The target is a gibberellin regulated protein from flowering plants (Mesangiospermae): MLSEKAKELENPSGPIHKEGGEGSLTIGQCPAACNVRCSATSHKKPCLFYCNYCCNKCLCVPSGTYGHKEECPCYNNWKTQEGGPKCP

The starting binder is an antibody Fv: VH: EVQLLESGGGLVQPGGSLRLSCAASGFTISNYYMMWVRQAPGKGLEWVSGIAVSSSYTVYADSVKGRFTISRDNSKNTLYLQMNSLRAEDTAVYYCAYEDIDVDGDEFKVIWGQGTMVTVSS VL: DIQMTQSPSTLSASVGDRVTITCRASQSVLELLAWYQQKPGKAPKLLIYKASTLASGVPSRFSGSGSGTEFTLTISSLQPDDFATYYCQQSLQYYTFGQGTKVEIK

Folding the sequences together gives this model.
């Protein structure tokens, strides 16, 4: 039986590979995480601005290009006046 | 009306400590990213520290890391900056601030306190 | 870390002049750039955010432009109330302010 799922520790100069959660990214990893997060939208510039803005505050970006905001409570808790999320 | 009022500044010797307070009114600080920004006399602005909205996750500028601690007491609606091992280069006016953003309205506001002066001198 | 360099450090201009202040980032900050005005003894006041968006209540003679590493703040017709120091500020990686530009009215 082979053991699986050995996790790599963060490489200071490497790509983003941390799991979600507040504080899971280094500040330098936010742009790359936001490029992934915003890769599916036609509104890329607004998405990148607010994603990076929120990541600067939370050190977290939800996985995928949509949803999963529960992974980043700080990111998810900013709401618009209408109760929608402030962070993409 | 939203207001931030800093206090606790003063004269302190090198190696000493001070605790700054930032009393907030008109909003609940636990809903916002709160930060400290300082300005040495005759110099520019320098961000010092921030504290996350939904947790006690804290971040610091390299110049103060290990010496300063940001915190808040939500029951008193007050932000704090504990400053230890003070150096002459920490002499500055210290501002507390937060950013208020509304994506739907495309509004971005920054609310600043009045500042409190810290002087580190023999 | 991202360093922000403003130019010029000081400028003198007359009421009615067009004033341009530049800010260069040591690496791209996308559009996460703000401009602040500060008068002696007061906290900074936000003028521009998102590189070019005018903050609420700021006179339309102020405008911002640029993205990435090169940004400008323009005052189209300088007024007596515009005598102040101006700072650019990036927010992509924590916060870094430029060293400031003092605008003196002659």
């Amino acid at each position: 039986m082979l053991s699986e799922k050995a996790k790599e520790l963060e490489n200071p100069s490497g790509p983003i590979h941390k799991e979600g959660g507040e504080g899971s990214l280094t500040i330098g990893q936010c742009p790359a995480a936001c490029n992934v997060r915003c890769s599916a939208t036609s509104h890329k510039k607004p998405c990148l601005f607010y994603c990076n803005y929120c990541c600067n505050k939370c050190l977290c970006v939800p996985s995928g290009t949509y949803g999963h905001k529960e992974e980043c409570p700080c990111y998810n808790n900013w709401k618009t006046q209408e109760g929608g999320p402030k962070c993409p | 009306e939203v207001q931030l009022l800093e206090s606790g500044g003063g004269l302190v010797q090198p190696g000493g400590s001070l605790r700054l307070s930032c009393a907030a009114s008109g909003f609940t600080i636990s809903n916002y990213y709160m930060m400290w920004v300082r300005q040495a006399p005759g110099k520019g602005l320098e961000w010092v520290s921030g504290i996350a909205v939904s947790s006690s996750y804290t971040v610091y500028a390299d110049s103060v890391k290990g010496r300063f601690t940001i915190s808040r007491d939500n029951s008193k609606n007050t932000l704090y900056l504990q400053m230890n091992s003070l150096r002459a280069e920490d002499t500055a006016v210290y501002y507390c601030a937060y950013e208020d953003i509304d994506v739907d309205g495309d509004e971005f506001k920054v609310i600043w306190g009045q500042g409190t002066m810290v002087t580190v001198s023999s | 870390d991202i360093q922000m360099t403003q130019s010029p450090s000081t400028l003198s201009a007359s009421v009615g002049d067009r004033v341009t202040i530049t800010c260069r980032a040591s690496q791209s900050v996308l559009e996460l750039l703000a401009w602040y005005q500060q008068k002696p003894g007061k906290a900074p006041k936000l003028l521009i955010y998102k590189a070019s968006t005018l903050a609420s209540g700021v006179p339309s003679r102020f405008s911002g432009s640029g993205s990435g590493t090169e940004f400008t703040l323009t005052i189209s017709s300088l007024q007596p109330d515009d005598f102040a120091t101006y700072y650019c500020q990036q927010s992509l990686q924590y916060y870094t302010f430029g060293q400031g530009t003092k605008v003196e009215i002659k």

The site combines a helical face, bearing aromatic F49, Y50 and Y53 and polar K45, N52, N56 and K57, with a loop carrying W78, E82 and K86. HC and LC mark the binder's heavy and light chains, and unprefixed residues are the target's. Numbering is sequential along each chain. All structures and outcomes here come from computation, not measurement.

## Variant 1

Is binding impaired by HC Y57L, LC L32T and LC Q93R?

Result: Yes, predicted binding is impaired, so the starting design stays. LC T32 keeps F49 but loses the leucine's contacts with N52 and Y53. HC L57 trades E22 and G23 for C58, while LC R93 still meets I27. The binder also shifts, making blame hard to assign.

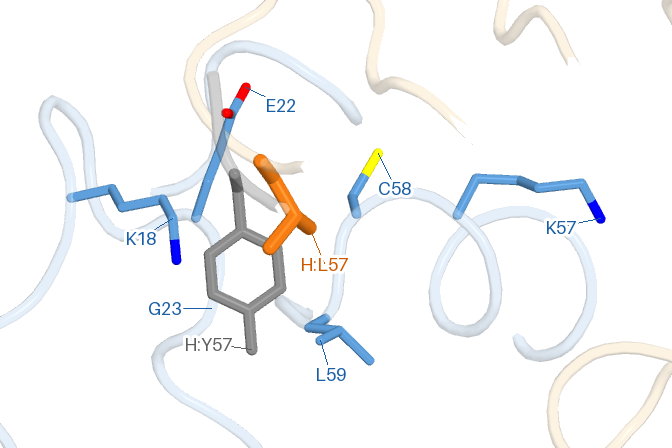
HC Y57L is shown near E22, G23, C58 and L59, with the old side chain gray, the new one orange and target residues blue. These views use one predicted model apiece and draw its polar contacts as dashes; only those that persist from model to model count as bonds in the text.

## Variant 2

Is the antibody a worse binder after HC Y33I, HC S55Y and LC L92K?

Result: Yes, it is predicted to bind far worse. Previously HC Y33 rests against K57, and LC L92 against P31 and N52. The variant cannot be placed reliably on the target, so no new contacts explain the drop.

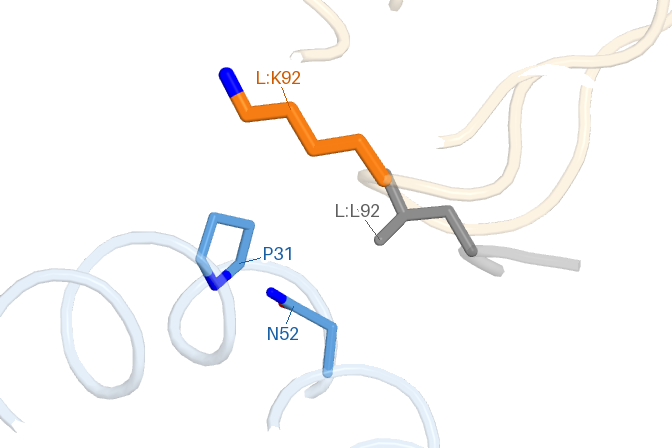
LC L92K is shown with P31 and N52.

## Variant 3

Are HC S54R, HC D102N and HC D104G likely to hurt the interaction?

Result: No, the modelled interaction stays about the same, and the replacements are not kept. HC G104 removes a negative charge near E82, but HC R54 exchanges a hydrogen bond to E22 for contact with N77. These effects may cancel.

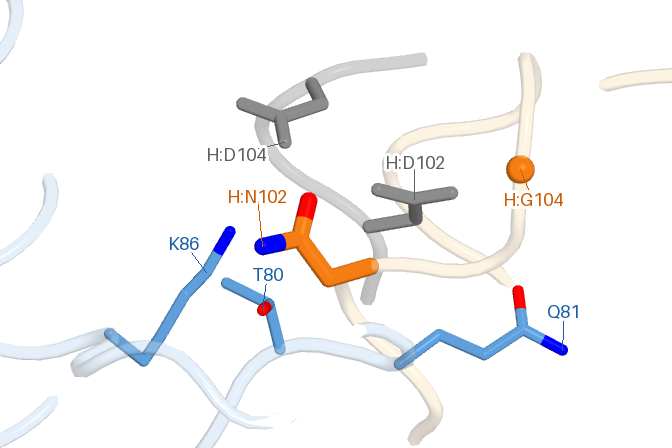
HC D104G and HC D102N appear near T80, Q81 and K86, with the old binder overlaid on the new pose.

## Variant 4

What is the call on HC S54K, LC L32T and LC Y94G: keep, cut or indifferent?

Result: Cut; predicted binding worsens. LC T32 again gives up N52 and Y53, suggesting that threonine is too short here. LC G94 retains the backbone hydrogen bond to N56 but has no ring to lay against I27, and HC K54 loses the bond to E22.

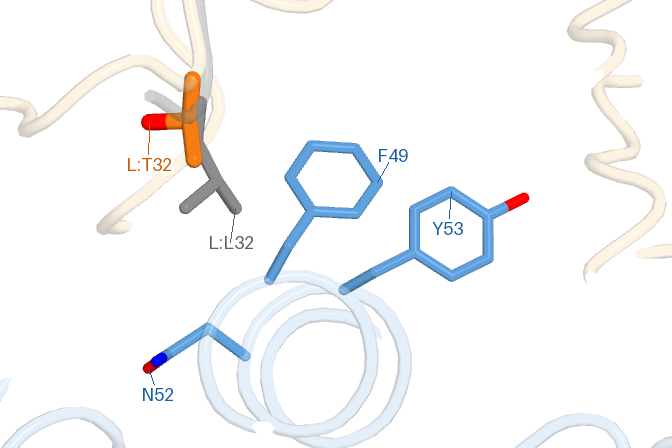
LC L32T is shown with F49, N52 and Y53.

## Variant 5

Which bin suits HC V53P, HC V103F and HC G105K: stronger binder, weaker binder or no change?

Result: Stronger binder, by prediction, and the best design so far. In the third heavy-chain loop, HC V103 touches Y50 and K86. The larger phenylalanine spreads across P46, C47, Y50 and P88, and its backbone hydrogen-bonds to that of K86. HC K105 adds a salt bridge to E82, while HC P53 only grazes C74. Covering more nonpolar surface plausibly helps, though no replacement is tested alone.

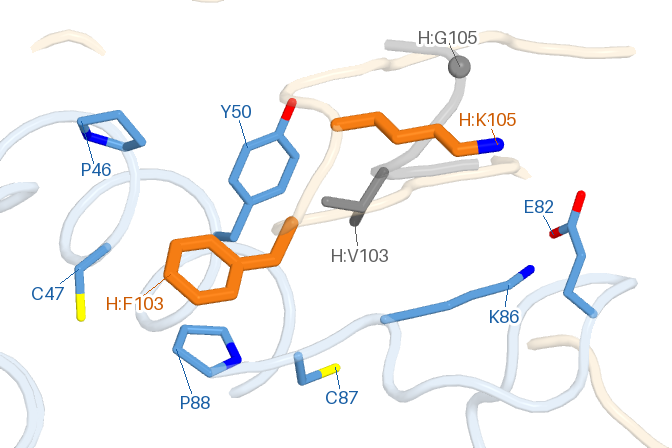
HC V103F and HC G105K are shown with P46, C47, Y50, E82, K86 and P88.

## Variant 6

Compared with the best design so far, do HC Y32D and LC L92F improve binding?

Result: Yes, computed binding improves, and both carry forward. HC D32 turns a glancing contact with K86 into a salt bridge. LC F92 keeps P31, trades N52 for I27 and gains a backbone hydrogen bond to N56. The bridge from HC K105 to E82 disappears, so it seems dispensable.

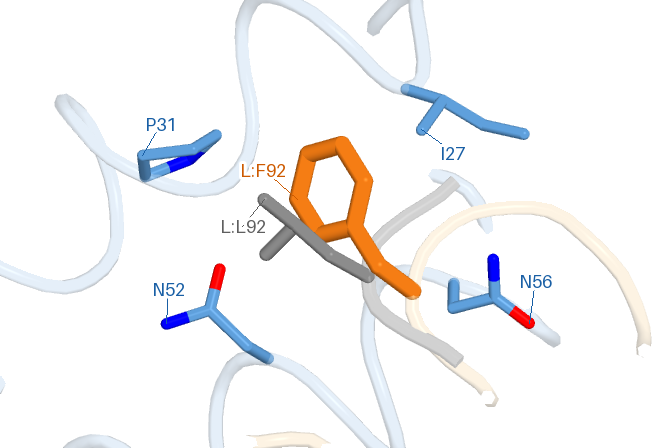
LC L92F is shown with I27, P31, N52 and N56.

## Variant 7

Do HC Y33K, HC E99D and HC F103N impair binding?

Result: Yes, modelled binding is impaired. Small, polar HC N103 loses C47 and P88, and HC K33 loses W78. HC D99 gains a salt bridge to K57, but the binder shifts and HC D32 parts from K86. The new polar contacts apparently cannot repay these losses.

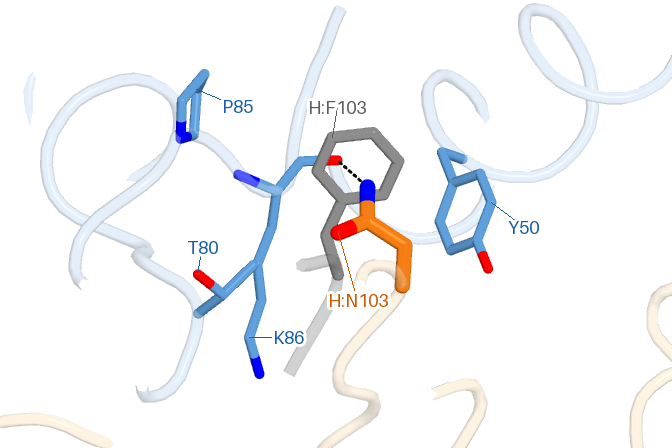
HC F103N appears near Y50 and K86, with the old binder overlaid on the new pose.

## Variant 8

Do HC P53W, HC Y57W and HC E99F make a worse binder than the best design so far?

Result: Yes, it is expected to bind worse. HC W53 adds contacts with C74 and N77, and HC W57 bonds to the backbone of K57 but leaves L59. HC F99 still touches Y53 but cannot hydrogen-bond to it as glutamate does, which may outweigh the gains.

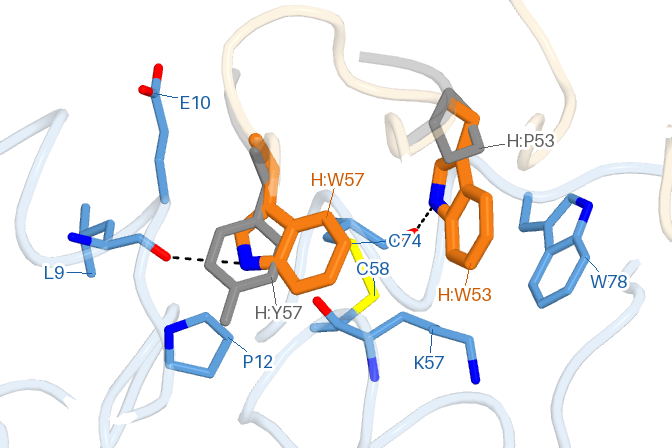
HC Y57W and HC P53W appear near K57, C74 and W78, with the old binder overlaid on the new pose.

## Variant 9

Would you expect HC A52F, HC D100E and LC L32Y to hurt the interaction?

Result: Yes, the predicted harm is large. HC E100 keeps the aspartate's charge yet loses its salt bridge to K86, suggesting that side-chain length matters here. HC F52 gains contact with K57 and LC Y32 a hydrogen bond to N52, but neither rescues the variant.

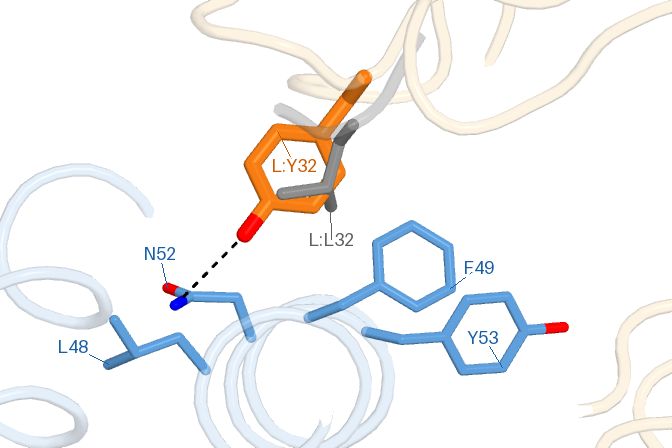
LC L32Y is shown with F49, N52 and Y53.

## Variant 10

Keep, cut or indifferent: how would you judge HC S56G, HC D106T and LC E31P?

Result: Cut; computed binding worsens sharply. HC T106 loses the hydrogen bond to Y50, and LC P31 the salt bridge to K45, whereas HC G56 gives up only a faint contact with E22. The binder shifts and other polar contacts rearrange. Removing two acidic anchors is a plausible cause.

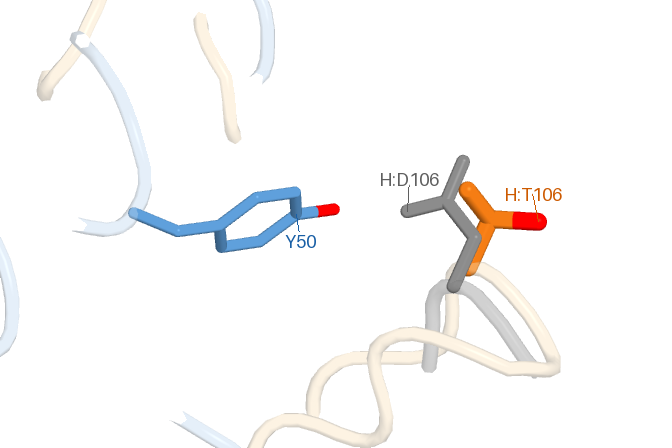
HC D106T appears near Y50, with the old binder overlaid on the new pose.

## Variant 11

Do HC Y33F, HC Y57N and LC Q93M give a stronger binder, a weaker binder or no change?

Result: A stronger binder is predicted, and this becomes the best design so far. HC N57 replaces the tyrosine's packing against K57 and L59 with a hydrogen bond to the K57 backbone, a natural role for an amide. HC F33 keeps K57 and W78 without a hydroxyl, and LC M93 offers I27 a less polar neighbour. Any of the three may contribute.

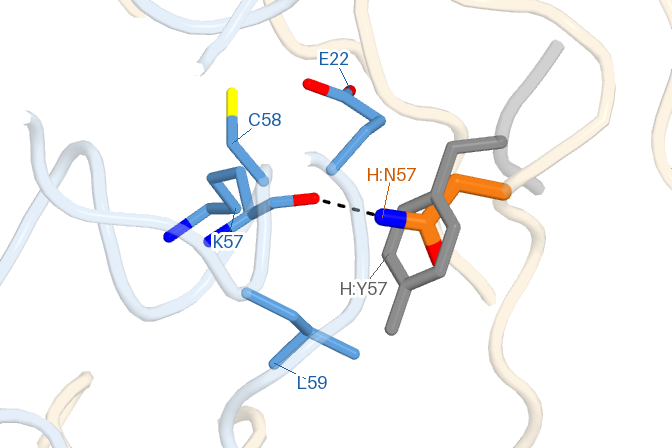
HC Y57N is shown with K57, C58 and L59.

## Variant 12

Has binding improved in the version with HC F27D, HC F103L and LC L30G?

Result: No, predicted binding declines. HC L103 reaches Y50, K86 and P88 but misses C47, and LC G30 has no side chain to meet P31 and N52. HC D27 loses only a light touch on Q81, so thinner packing at the other two positions is the likelier cause.

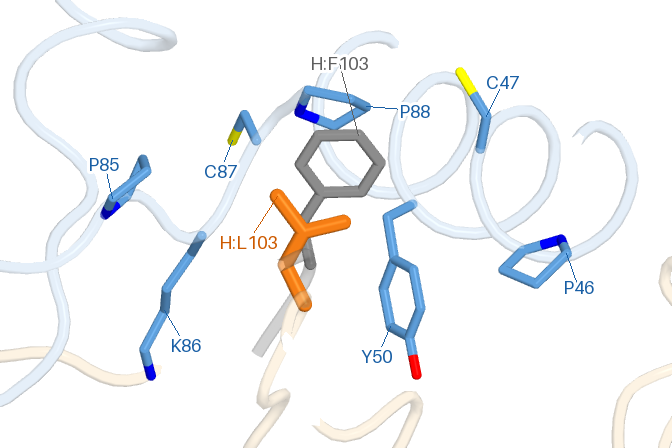
HC F103L is shown with C47, Y50, K86 and P88.

## Variant 13

Is binding impaired by HC D100Y and LC L30T?

Result: Yes, modelled binding is greatly impaired. Neutral HC Y100 cannot form the salt bridge to K86, and the shorter LC T30 leaves P31 and N52. LC F92 also slips off I27. Both variants that replace HC D100 fall steeply, which implicates that bridge without isolating it.

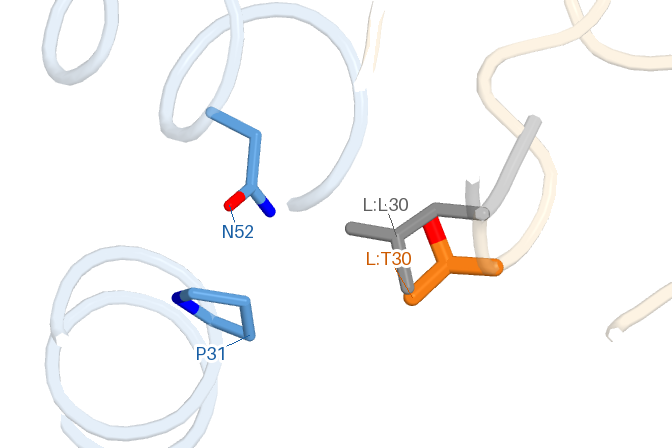
LC L30T is shown with P31 and N52.

## Variant 14

Does the antibody bind worse after HC F33L, LC L30F and LC Y49D?

Result: Yes, it is predicted to bind worse. HC L33 keeps K57 but loses W78, and LC F30 keeps P31 but loses N52. In the framework, LC D49 drops a marginal contact with Y50. Shape seems to matter, since both hydrophobic swaps cost a contact.

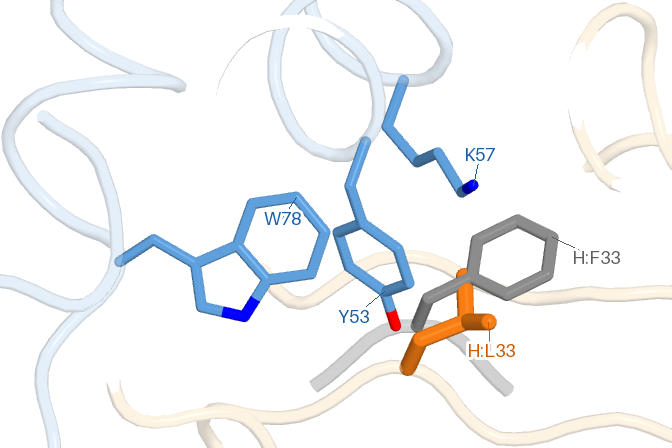
HC F33L is shown with Y53, K57 and W78.

## Variant 15

Is the interaction likely to suffer from LC K50I and LC Y95W?

Result: Yes, it is expected to suffer badly. LC I50 lies against F49 as the lysine does. LC W95, however, loses both the tyrosine's hydrogen bond to K57 and its packing there, making it the likelier culprit.

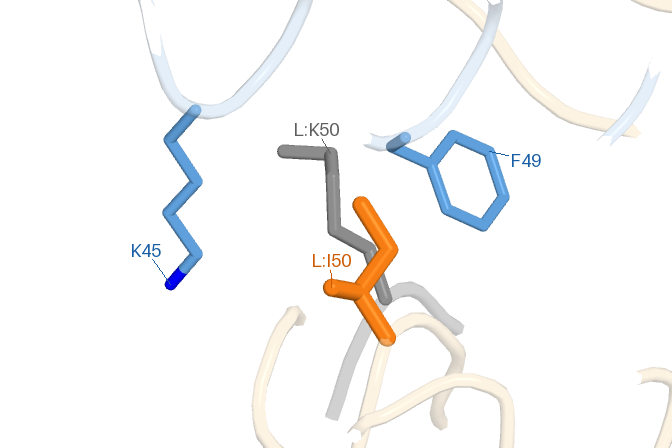
LC K50I is shown with K45 and F49.

## Variant 16

What is your call on HC F33D and LC L32M: keep, cut or indifferent?

Result: Indifferent; predicted binding is about flat, and the best design so far stays. HC D33 retains K57 and W78, adding a salt bridge to K57 and a hydrogen bond to Y53. Flexible LC M32 keeps F49 and N52 and reaches Y53. The cost of stripping water from a charged group may offset these gains.

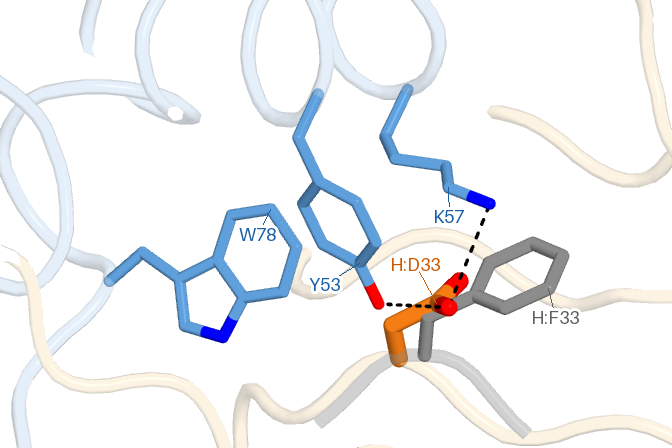
HC F33D is shown with Y53, K57 and W78.

## Variant 17

Do HC I101V, HC D102L and LC E31G improve on the best design so far?

Result: No, computed binding declines steeply. HC V101 still meets Y50, Y53 and K86, and HC L102 keeps T80 while removing a negative charge near E82. LC G31 loses the salt bridge to K45, the clearest suspect given variant 10, although HC F103 also loses C47.

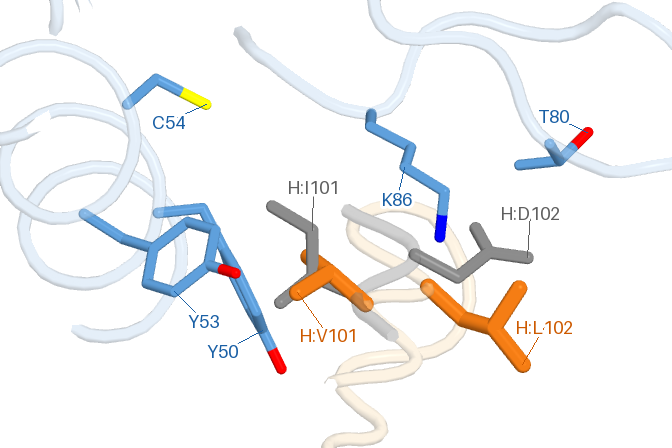
HC I101V and HC D102L are shown with Y50, Y53, T80 and K86.

## The overall best design

Variant 11 is the overall best, with a confidently modelled interface and far better predicted binding than the start. It carries HC Y32D, HC Y33F, HC V53P, HC Y57N, HC V103F, HC G105K, LC L92F and LC Q93M.

Its sequence is: VH: EVQLLESGGGLVQPGGSLRLSCAASGFTISNDFMMWVRQAPGKGLEWVSGIAPSSSNTVYADSVKGRFTISRDNSKNTLYLQMNSLRAEDTAVYYCAYEDIDFDKDEFKVIWGQGTMVTVSS VL: DIQMTQSPSTLSASVGDRVTITCRASQSVLELLAWYQQKPGKAPKLLIYKASTLASGVPSRFSGSGSGTEFTLTISSLQPDDFATYYCQQSFMYYTFGQGTKVEIK

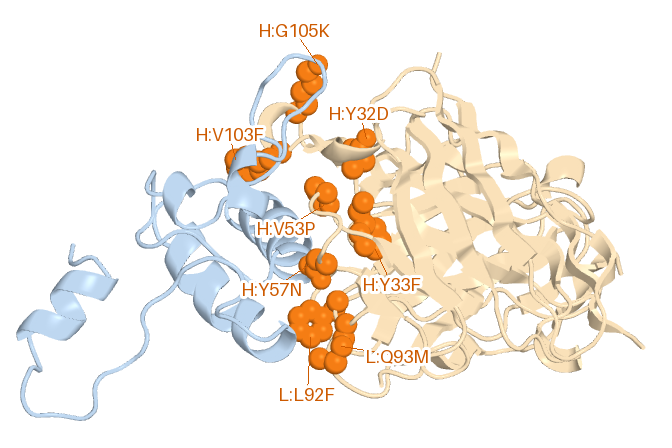
The final complex shows the target in pale blue and the binder in pale orange, with side chains changed from the start as orange spheres.

## What this target wants

Because replacements come in groups, each preference is an inference. The predictions favor a hydrophobic centre: HC I101 and HC F108 against the aromatic helix face, a phenylalanine at HC 103 spanning C47, Y50 and P88, and leucine or methionine at LC 32. Alongside, LC L30, LC F92, LC M93 and LC Y94 cover the patch around I27 and P31.

Around that centre, they favor well-placed acids: HC D32 and HC D100 for K86, LC E31 for K45, HC D106 for Y50 and HC E99 for Y53. K57 is served by hydrogen bonds from LC Y95 and HC N57, and by a residue at HC 33 that also reaches W78, whether an aromatic ring or aspartate.

They disfavor removing those acids, lengthening HC D100, shrinking HC F103, LC L30 or LC L32, and putting tryptophan at LC 95. Extra bulk or new contacts elsewhere are not expected to make up for a lost anchor.